Q: The target is an HTH domain-containing protein from Bacillales, and the binder is a 66-residue minibinder.
Target sequence: MSKKLFSNAEIQKLKQNPNVRNVSPRTSTYSNAFRHIFVARYLAGELPRAIFEAHHFDVTILGIKRVEQCASRWKKAYEKTVL
Starting binder, the first reference: DDDDDDDDGLDDDGDDDFDPEESAAFLRMILEMIRKFKKTNPEPSKETWKAFLKELEELARRFLNQ

Structure prediction before any mutation:
Amino acid sequence: MSKKLFSNAEIQKLKQNPNVRNVSPRTSTYSNAFRHIFVARYLAGELPRAIFEAHHFDVTILGIKRVEQCASRWKKAYEKTVL
Amino acid sequence: DDDDDDDDGLDDDGDDDFDPEESAAFLRMILEMIRKFKKTNPEPSKETWKAFLKELEELARRFLNQ
């Protein structure tokens, strides 16, 4: 399933979240603290969707594909950095 | 058609960077907390689990703010 483009309204809503560093129609980036906390909760056994929802993200805006890709990328990047 | 999305190749690589020393220290702290919690709470209630996650995040944010 293809990545969803963000509408103008969706961009404005995402920018209100303190865990968002930058957002554009095609991309979203997140704070260093959120990424570390995400990996920590993921390692503890929490689902990626649940972690985003707990931090006040609307997964219908992000899309489940983007949420799962973040989980995979950040976990792999963390493992490469620490291991 | 999983690889043919309109990506334009515009990924933000900075989003994937983790500092090695910070990440290693953080991981050790987090894994210890998780291990200790699971040892004392093998089948936690939803309330116990939520309280643990809240404590985990509070300590994590303090650590990362150093």
Every structure and binding effect discussed here is computed, not measured, however plausible it looks. The first candidate carries K38R, near the end of the binder's first helix, and L53Y, in its second helix. How does it fare?

A: It ranks far worse, so the reference stays as it is. In the reference, the K38 side chain hydrogen-bonds to the backbone of target A44, and L53 packs against target R41 and E46. With both substitutions, the prediction settles on no dependable arrangement of the two proteins, so there are no new contacts to compare. The drop is large, but its cause can't be assigned to either substitution.

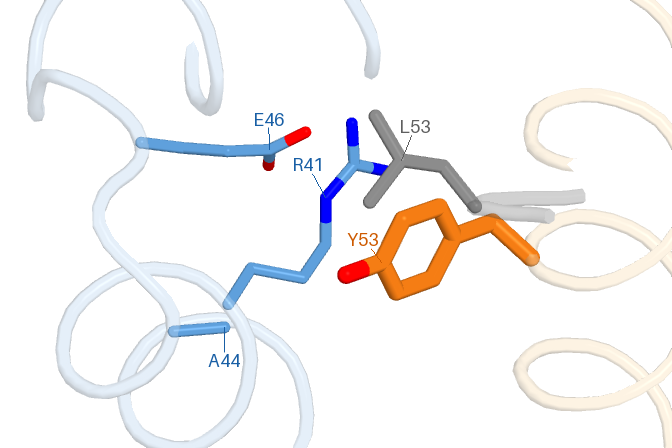
L53Y on the binder, with the old side chain in gray, the new one in orange and target residues R41, A44 and E46 in blue. Dashes in these pictures mark polar contacts in a single prediction; the text goes by what most predictions agree on, which may be fewer bonds.

Q: Next come L10S, in the acidic loop that leads into the first helix, and L56Y, in the second helix. What do they do?

A: This pair is predicted to be very harmful, and neither substitution is kept. In the reference both leucines make only slight contact: L10 with target T27, L56 with target A40 and R41. Again the modelled complex has no trustworthy pose. Serine gives up leucine's nonpolar bulk while tyrosine adds size and a polar group, but the contacts don't show which change matters.

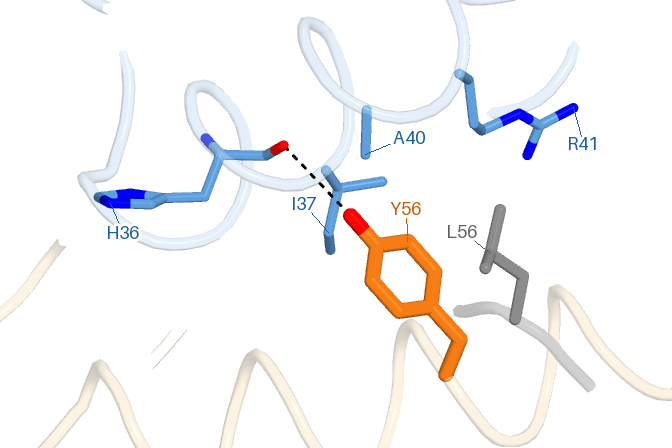
L56Y on the binder, with target residues H36, I37, A40 and R41.

Q: Consider F18L, just before the first helix, together with E57D in the second. Does the shorter pair hold up?

A: No, the candidate ranks worse and the reference is unchanged. F18 starts out packed against target R35, H36, W74, A77, Y78 and T81; L18 reaches only N32 and H36. E57 begins with a salt bridge to target R41, a hydrogen bond to H55 and packing on I37; D57 keeps the R41 salt bridge but loses I37 and H55. The binder also shifts, and D15 trades target R73 for R21. Smaller side chains probably cover less of the target here, though the two losses can't be separated.

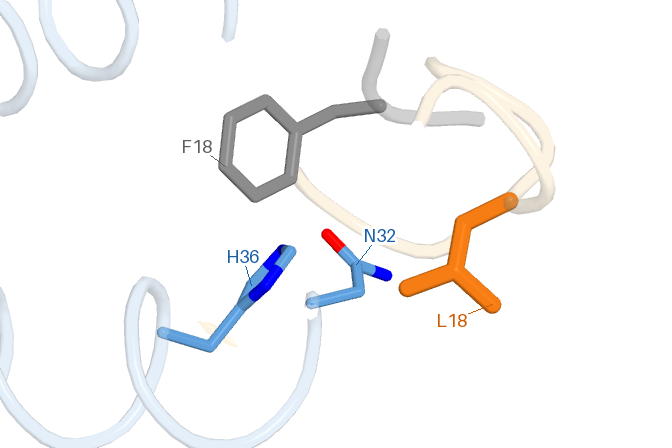
F18L on the binder, the earlier binder laid onto the new pose, with target residues N32 and H36.

Q: What about D5E and D7A, both in the acidic loop near the binder's start?

A: They are predicted to be harmless: the candidate ranks about level with the reference, which stays. D5 only grazes target M1, S2 and K3, and D7 grazes K3 and R26. Neither E5 nor A7 has a steady target contact, and neighboring D8 loses its salt bridge to target R26. Since the original contacts are so slight, there is probably little to lose.

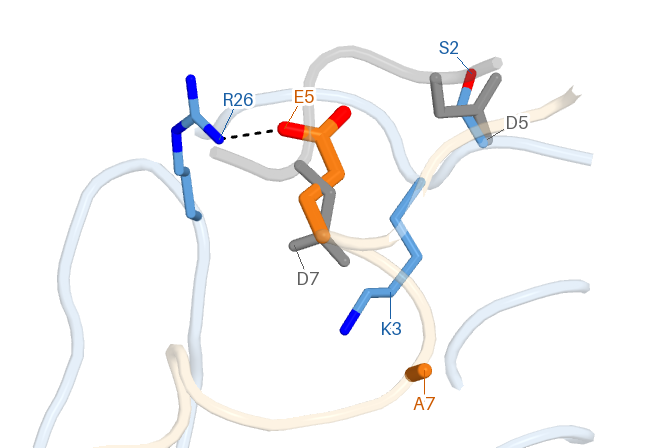
D5E and D7A on the binder, the earlier binder laid onto the new pose, with target residues S2, K3 and R26.

Q: Now L27Y and L31R, one helical turn apart in the first helix.

A: This candidate ranks far better and becomes the new reference, so Y27 and R31 are carried forward. L27 packs on target Y78 and V82. Y27 packs on H36, V39, A40, L43 and Y78, and its side chain also hydrogen-bonds to the backbone of H36. L31 has no steady target contact, whereas R31 hydrogen-bonds to Y78. The gain comes despite the loss of D8's salt bridge to target R26. Tyrosine probably suits this spot because its ring can pack while its hydroxyl bonds, but the pair arrives together, so the credit is still shared.

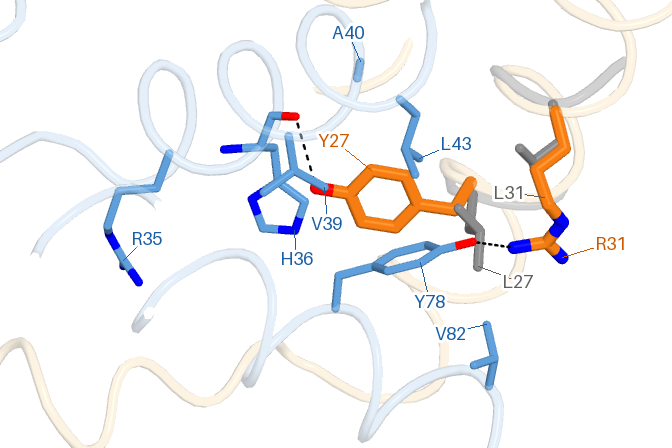
L27Y and L31R on the binder, with target residues R35, H36, V39, A40, L43, Y78 and V82.

Q: Suppose position 27 is cut back with Y27A, alongside I30V in the same helix.

A: The candidate ranks far worse, and the reference keeps Y27 and I30. A27 packs only on target V82, giving up H36, V39, A40, L43 and Y78 along with the hydrogen bond to the H36 backbone. V30 merely grazes A40, where I30 packs firmly. The pose shifts, and R31 loses its hydrogen bond to target Y78. Alanine's small side chain likely can't fill the space the tyrosine occupies, though I30V may add to the damage.

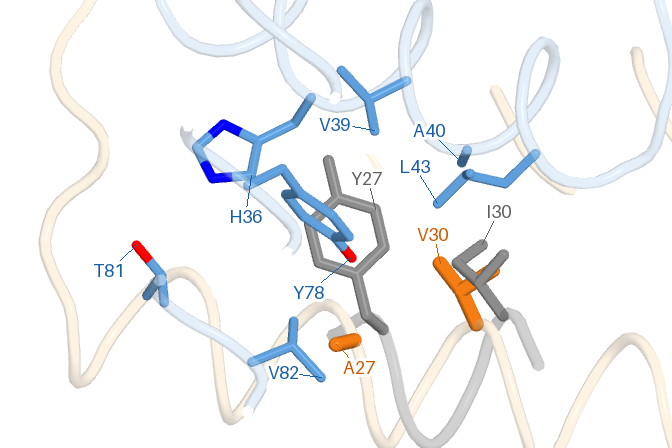
Y27A and I30V on the binder, with target residues H36, V39, A40, L43, Y78, T81 and V82.

Q: D4E sits in the acidic loop, E57T in the second helix. How do they rank together?

A: About the same as the reference, which is retained. Position 4 has no steady target contact with either side chain. E57 has a salt bridge to target R41, a hydrogen bond to H55 and packing on I37 and H55. T57 keeps the packing on I37 and hydrogen-bonds to R41, but loses H55. Threonine is uncharged yet polar, which may be why some of the interaction with R41 survives.

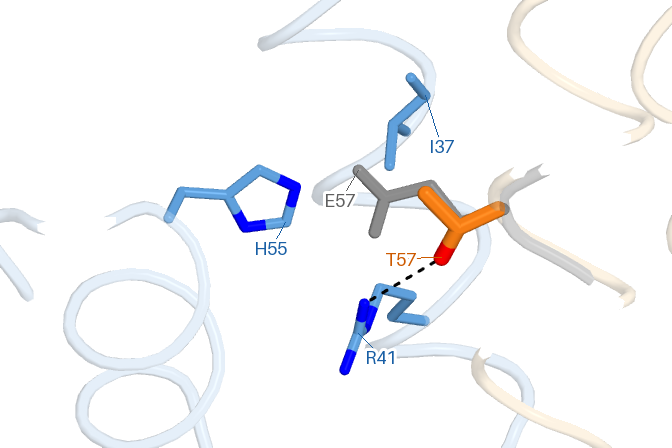
E57T on the binder, with target residues I37, R41 and H55.

Q: D3N and D7R both alter the charge of the loop at the binder's start. What is the effect?

A: The pair is predicted to boost binding, and N3 and R7 join the reference. The contacts explain this only partly. Position 3 has no steady target contact before or after, and R7 loses even the light touch D7 has on target R26. What appears instead is a salt bridge, with packing, between nearby D8 and target K65, while Q66 at the binder's far end packs on A33. How the substitutions bring this about isn't clear, nor is each one's share.

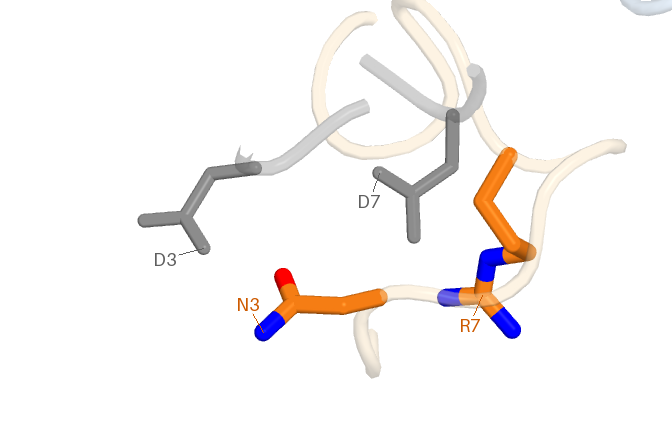
D3N and D7R on the binder, the earlier binder laid onto the new pose, with no target residue close enough to be drawn.

Q: K38R returns, this time with L64F, late in the second helix.

A: The candidate ranks worse, so K38 and L64 stay. Locally, little seems wrong: R38 hydrogen-bonds to the backbone of target A44, which K38 now only grazes, and F64 packs on A33 and H36 just as L64 does. Elsewhere, D8 loses K65 and D12 stops packing on T27. The contacts at the two positions don't account for the result.

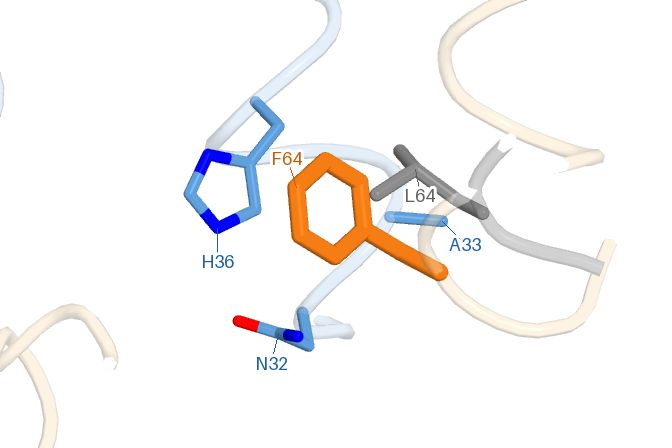
L64F on the binder, with target residues N32, A33 and H36.

Q: And L53Y with L64F, both in the second helix?

A: It is predicted to diminish binding, and the reference stands. L53 lightly touches target R41, A44 and E46; Y53 packs more firmly on R41 and E46. F64 keeps H36 but loses A33. S23 also loses its hydrogen bond to H36, and D8 its salt bridge to K65. Firmer contact at position 53 evidently doesn't make up for the rest, but the pair can't be untangled.

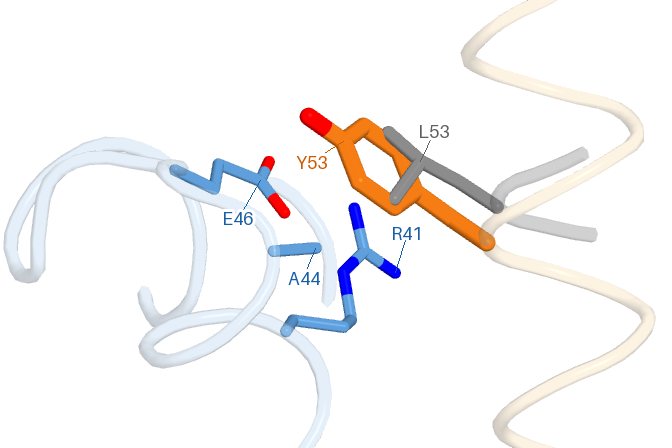
L53Y on the binder, with target residues R41, A44 and E46.

Q: Try E57D with L64F.

A: The two are predicted to be harmless together, with a ranking close to the reference's, and neither is carried forward. D57 keeps the salt bridge to target R41, the hydrogen bond to H55 and the packing on I37, losing only its packing on H55. F64 still packs on A33 and H36. The pose shifts and D8 loses K65, while R61 gains a hydrogen bond to N19. Aspartate is shorter than glutamate but carries the same negative charge, which probably preserves the pairing with R41.

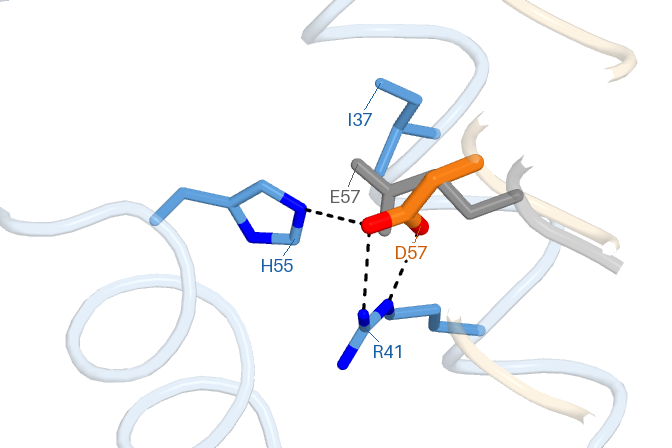
E57D on the binder, with target residues I37, R41 and H55.

Q: R61Y, again in the second helix, is paired with L64F. Where does that land?

A: Below the reference: the candidate ranks worse, and R61 and L64 remain. R61 packs on target I37, but Y61 has no steady target contact. F64 holds on to A33 and H36. D8 again loses K65, although K38 regains its hydrogen bond to the A44 backbone. The lost packing on I37 fits the poorer ranking, without proving that R61Y alone is to blame.

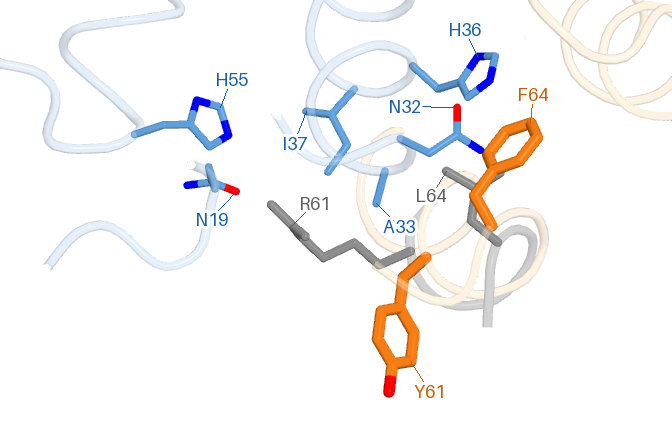
L64F and R61Y on the binder, with target residues N19, N32, A33, H36, I37 and H55.

Q: I30V comes back in the first helix, now with D2P near the binder's start.

A: No real change is predicted, and the reference stays. P2, like D2, has no steady target contact, and V30 packs on target A40 as I30 does. Valine is a little smaller but also nonpolar, so it likely serves well enough here. That makes Y27A the likelier source of most of the harm when I30V accompanied it.

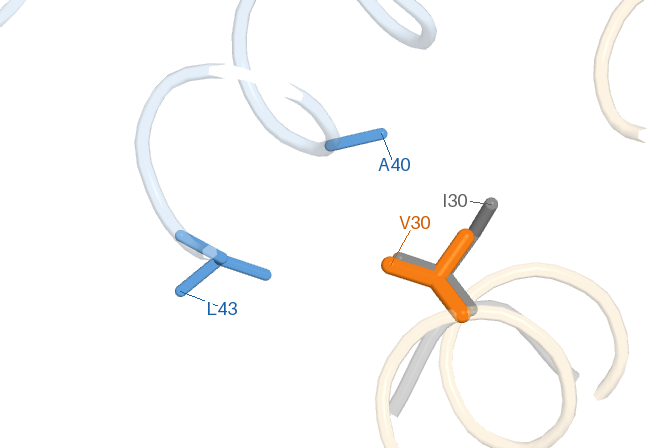
I30V on the binder, with target residues A40 and L43.

Q: What follows from D5L and D13G, both in the acidic loop?

A: The candidate ranks about even with the reference, and neither substitution is adopted. D5 grazes target K65, while L5 grazes R26. D13 lightly touches T29 and R73; G13 has no steady contact. D8 loses its salt bridge to K65 and D12 its packing on T27, yet the ranking holds. These loop contacts may be individually dispensable.

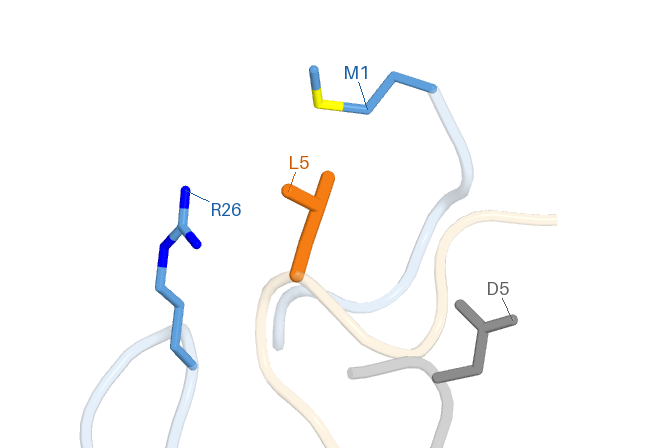
D5L on the binder, the earlier binder laid onto the new pose, with target residues M1 and R26.

Q: S23A, early in the first helix, is combined with L53Y in the second.

A: Together they are predicted to be harmless, and the reference is unchanged. S23 hydrogen-bonds to target H36 and packs on T81; A23, with no polar group to bond, only grazes T81. Y53 packs on A44 and E46. The pose shifts, D8 loses K65, and both Y27 and the backbone of D13 gain hydrogen bonds, to H36 and R35 respectively. Those gains may offset the loss at position 23.

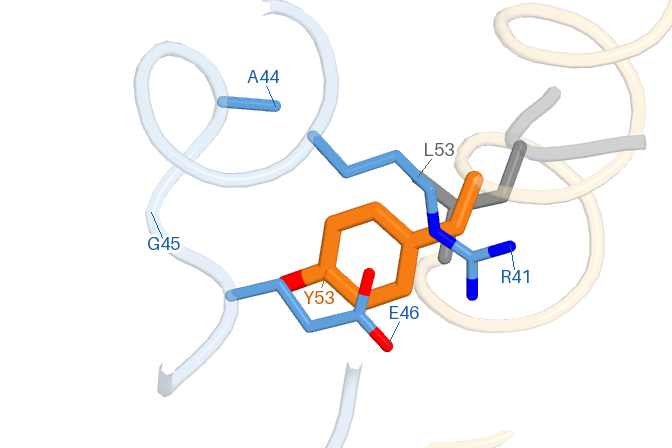
L53Y on the binder, with target residues R41, A44, G45 and E46.

Q: Now D12A and F18L, both in the loop before the first helix.

A: The ranking barely moves, so D12 and F18 stay in the reference. D12 has a salt bridge to target R66, a side-chain hydrogen bond to the S28 backbone and packing on T27 and S28; A12 has no steady contact. L18 keeps only H36 from F18's wide set of neighbors. As the pose shifts, D6 forms a salt bridge with R73 and D17 one with R35. Other aspartates finding basic partners may compensate.

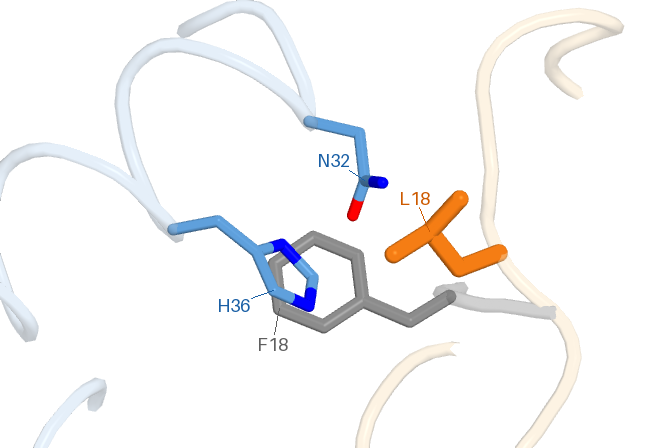
F18L on the binder, the earlier binder laid onto the new pose, with target residues N32 and H36.

Q: And F18L with D6L, in the same loop?

A: This too ranks about the same, and the reference stays. L18 again packs only on target H36, losing R35, V39, A77, Y78 and T81. D6 grazes K65, while L6 grazes K3, Q69 and R73. D8 loses K65, and Y27 gains a hydrogen bond to H36. The contacts don't fully explain why so much lost packing costs so little.

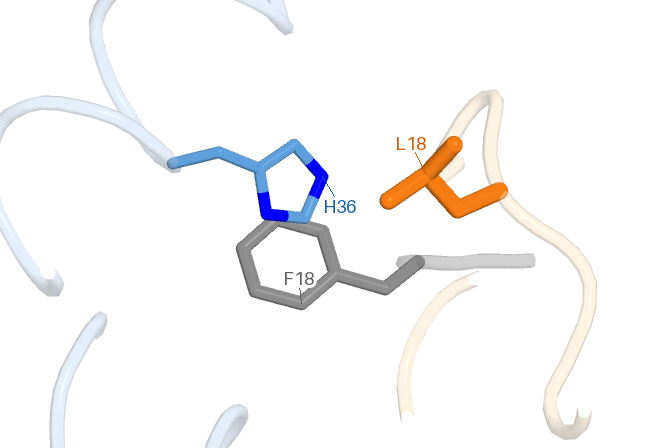
F18L on the binder, the earlier binder laid onto the new pose, with target residue H36.

Q: A24T is in the first helix, R61H in the second. Do they matter?

A: Hardly: the pair is predicted to be harmless, and it isn't carried forward. A24 grazes target T81, and T24 grazes T81 and V82. H61 packs on I37, as R61 does, which may be why this replacement is tolerated. Small exchanges elsewhere, such as backbone hydrogen bonds from D15 and D17 to R35 against lost packing by S23, L56 and Q66, seem to balance.

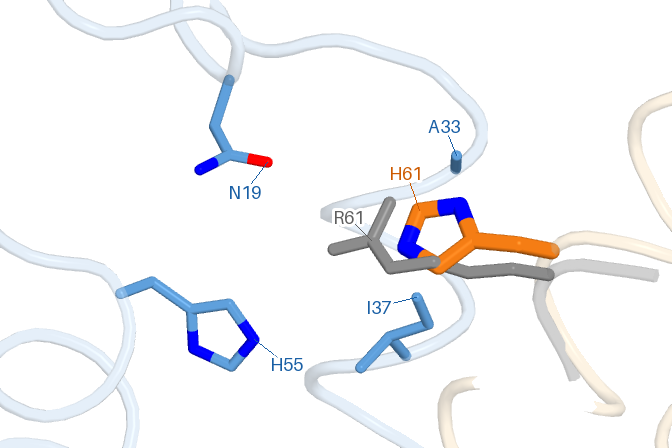
R61H on the binder, with target residues N19, A33, I37 and H55.

Q: F26L in the first helix goes with R61E in the second. What is the verdict?

A: The candidate ranks worse, leaving F26 and R61 in place. F26 packs on target H36 and A40; L26 keeps only H36. E61 still packs on I37, though its charge is reversed. D8 loses K65 and F18 loses T81, while E22 and S23 gain hydrogen bonds to N32 and T81. Leucine's smaller, non-aromatic side chain probably covers less here, but R61E may share the blame.

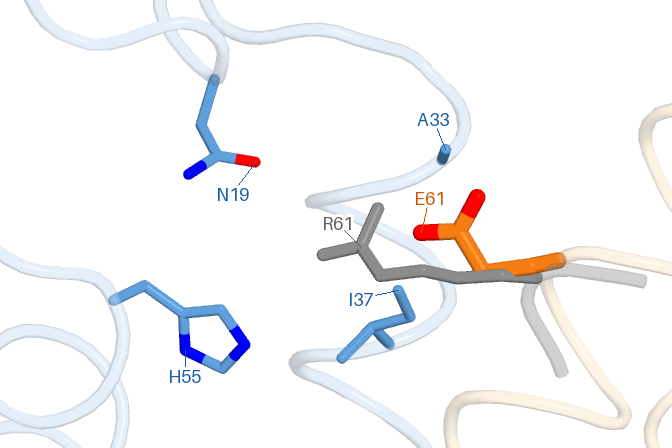
R61E on the binder, with target residues N19, A33, I37 and H55.

Q: Which candidate comes out best overall?

A: The reference as it now stands: the starting binder plus L27Y, L31R, D3N and D7R. It is predicted to bind far better than the start.
Best design: DDNDDDRDGLDDDGDDDFDPEESAAFYRMIREMIRKFKKTNPEPSKETWKAFLKELEELARRFLNQ

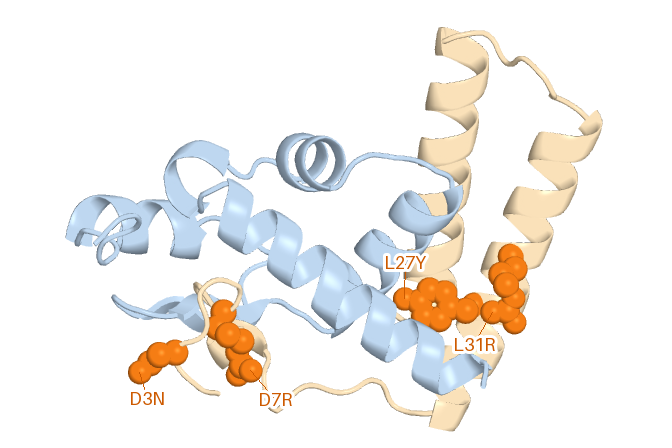
The whole complex, target in pale blue and binder in pale orange, with the side chains that differ from the start as orange spheres.

Q: What, then, does this target want from a binder?

A: Above all, the predictions favor a large aromatic side chain with a polar group at position 27, where Y27 meets target H36, V39, L43 and Y78. Alanine there is the change to avoid. R31 adds a hydrogen bond to Y78, but its own value is never isolated.

Around Y27, the target offers a mostly nonpolar helical surface. I30, I34 and W49 pack on A40 or A44; valine also serves at 30, while 34 and 49 are untested. F26 looks worth keeping, with the doubt that F26L was tried only beside R61E. F18 makes broad contact, yet leucine there ranks level in two of its three pairings. At 64, leucine is the safer choice, since phenylalanine never helps in any pairing.

Position 57 wants a polar side chain facing R41: glutamate, aspartate and threonine can all serve, though aspartate ranks worse beside F18L. At 61, contact with I37 seems useful, and histidine keeps it harmlessly.

The acidic loop faces basic target residues, including R21, R35, K65 and R66, but its salt bridges look interchangeable: several vanish without a predicted penalty. The gain from D3N with D7R suggests that not every position there needs an acid.

Finally, the predictions advise against pairing L10S with L56Y, or K38R with L53Y in the original background. L53Y is harmless beside S23A, so the partner and background matter as much as the substitution itself.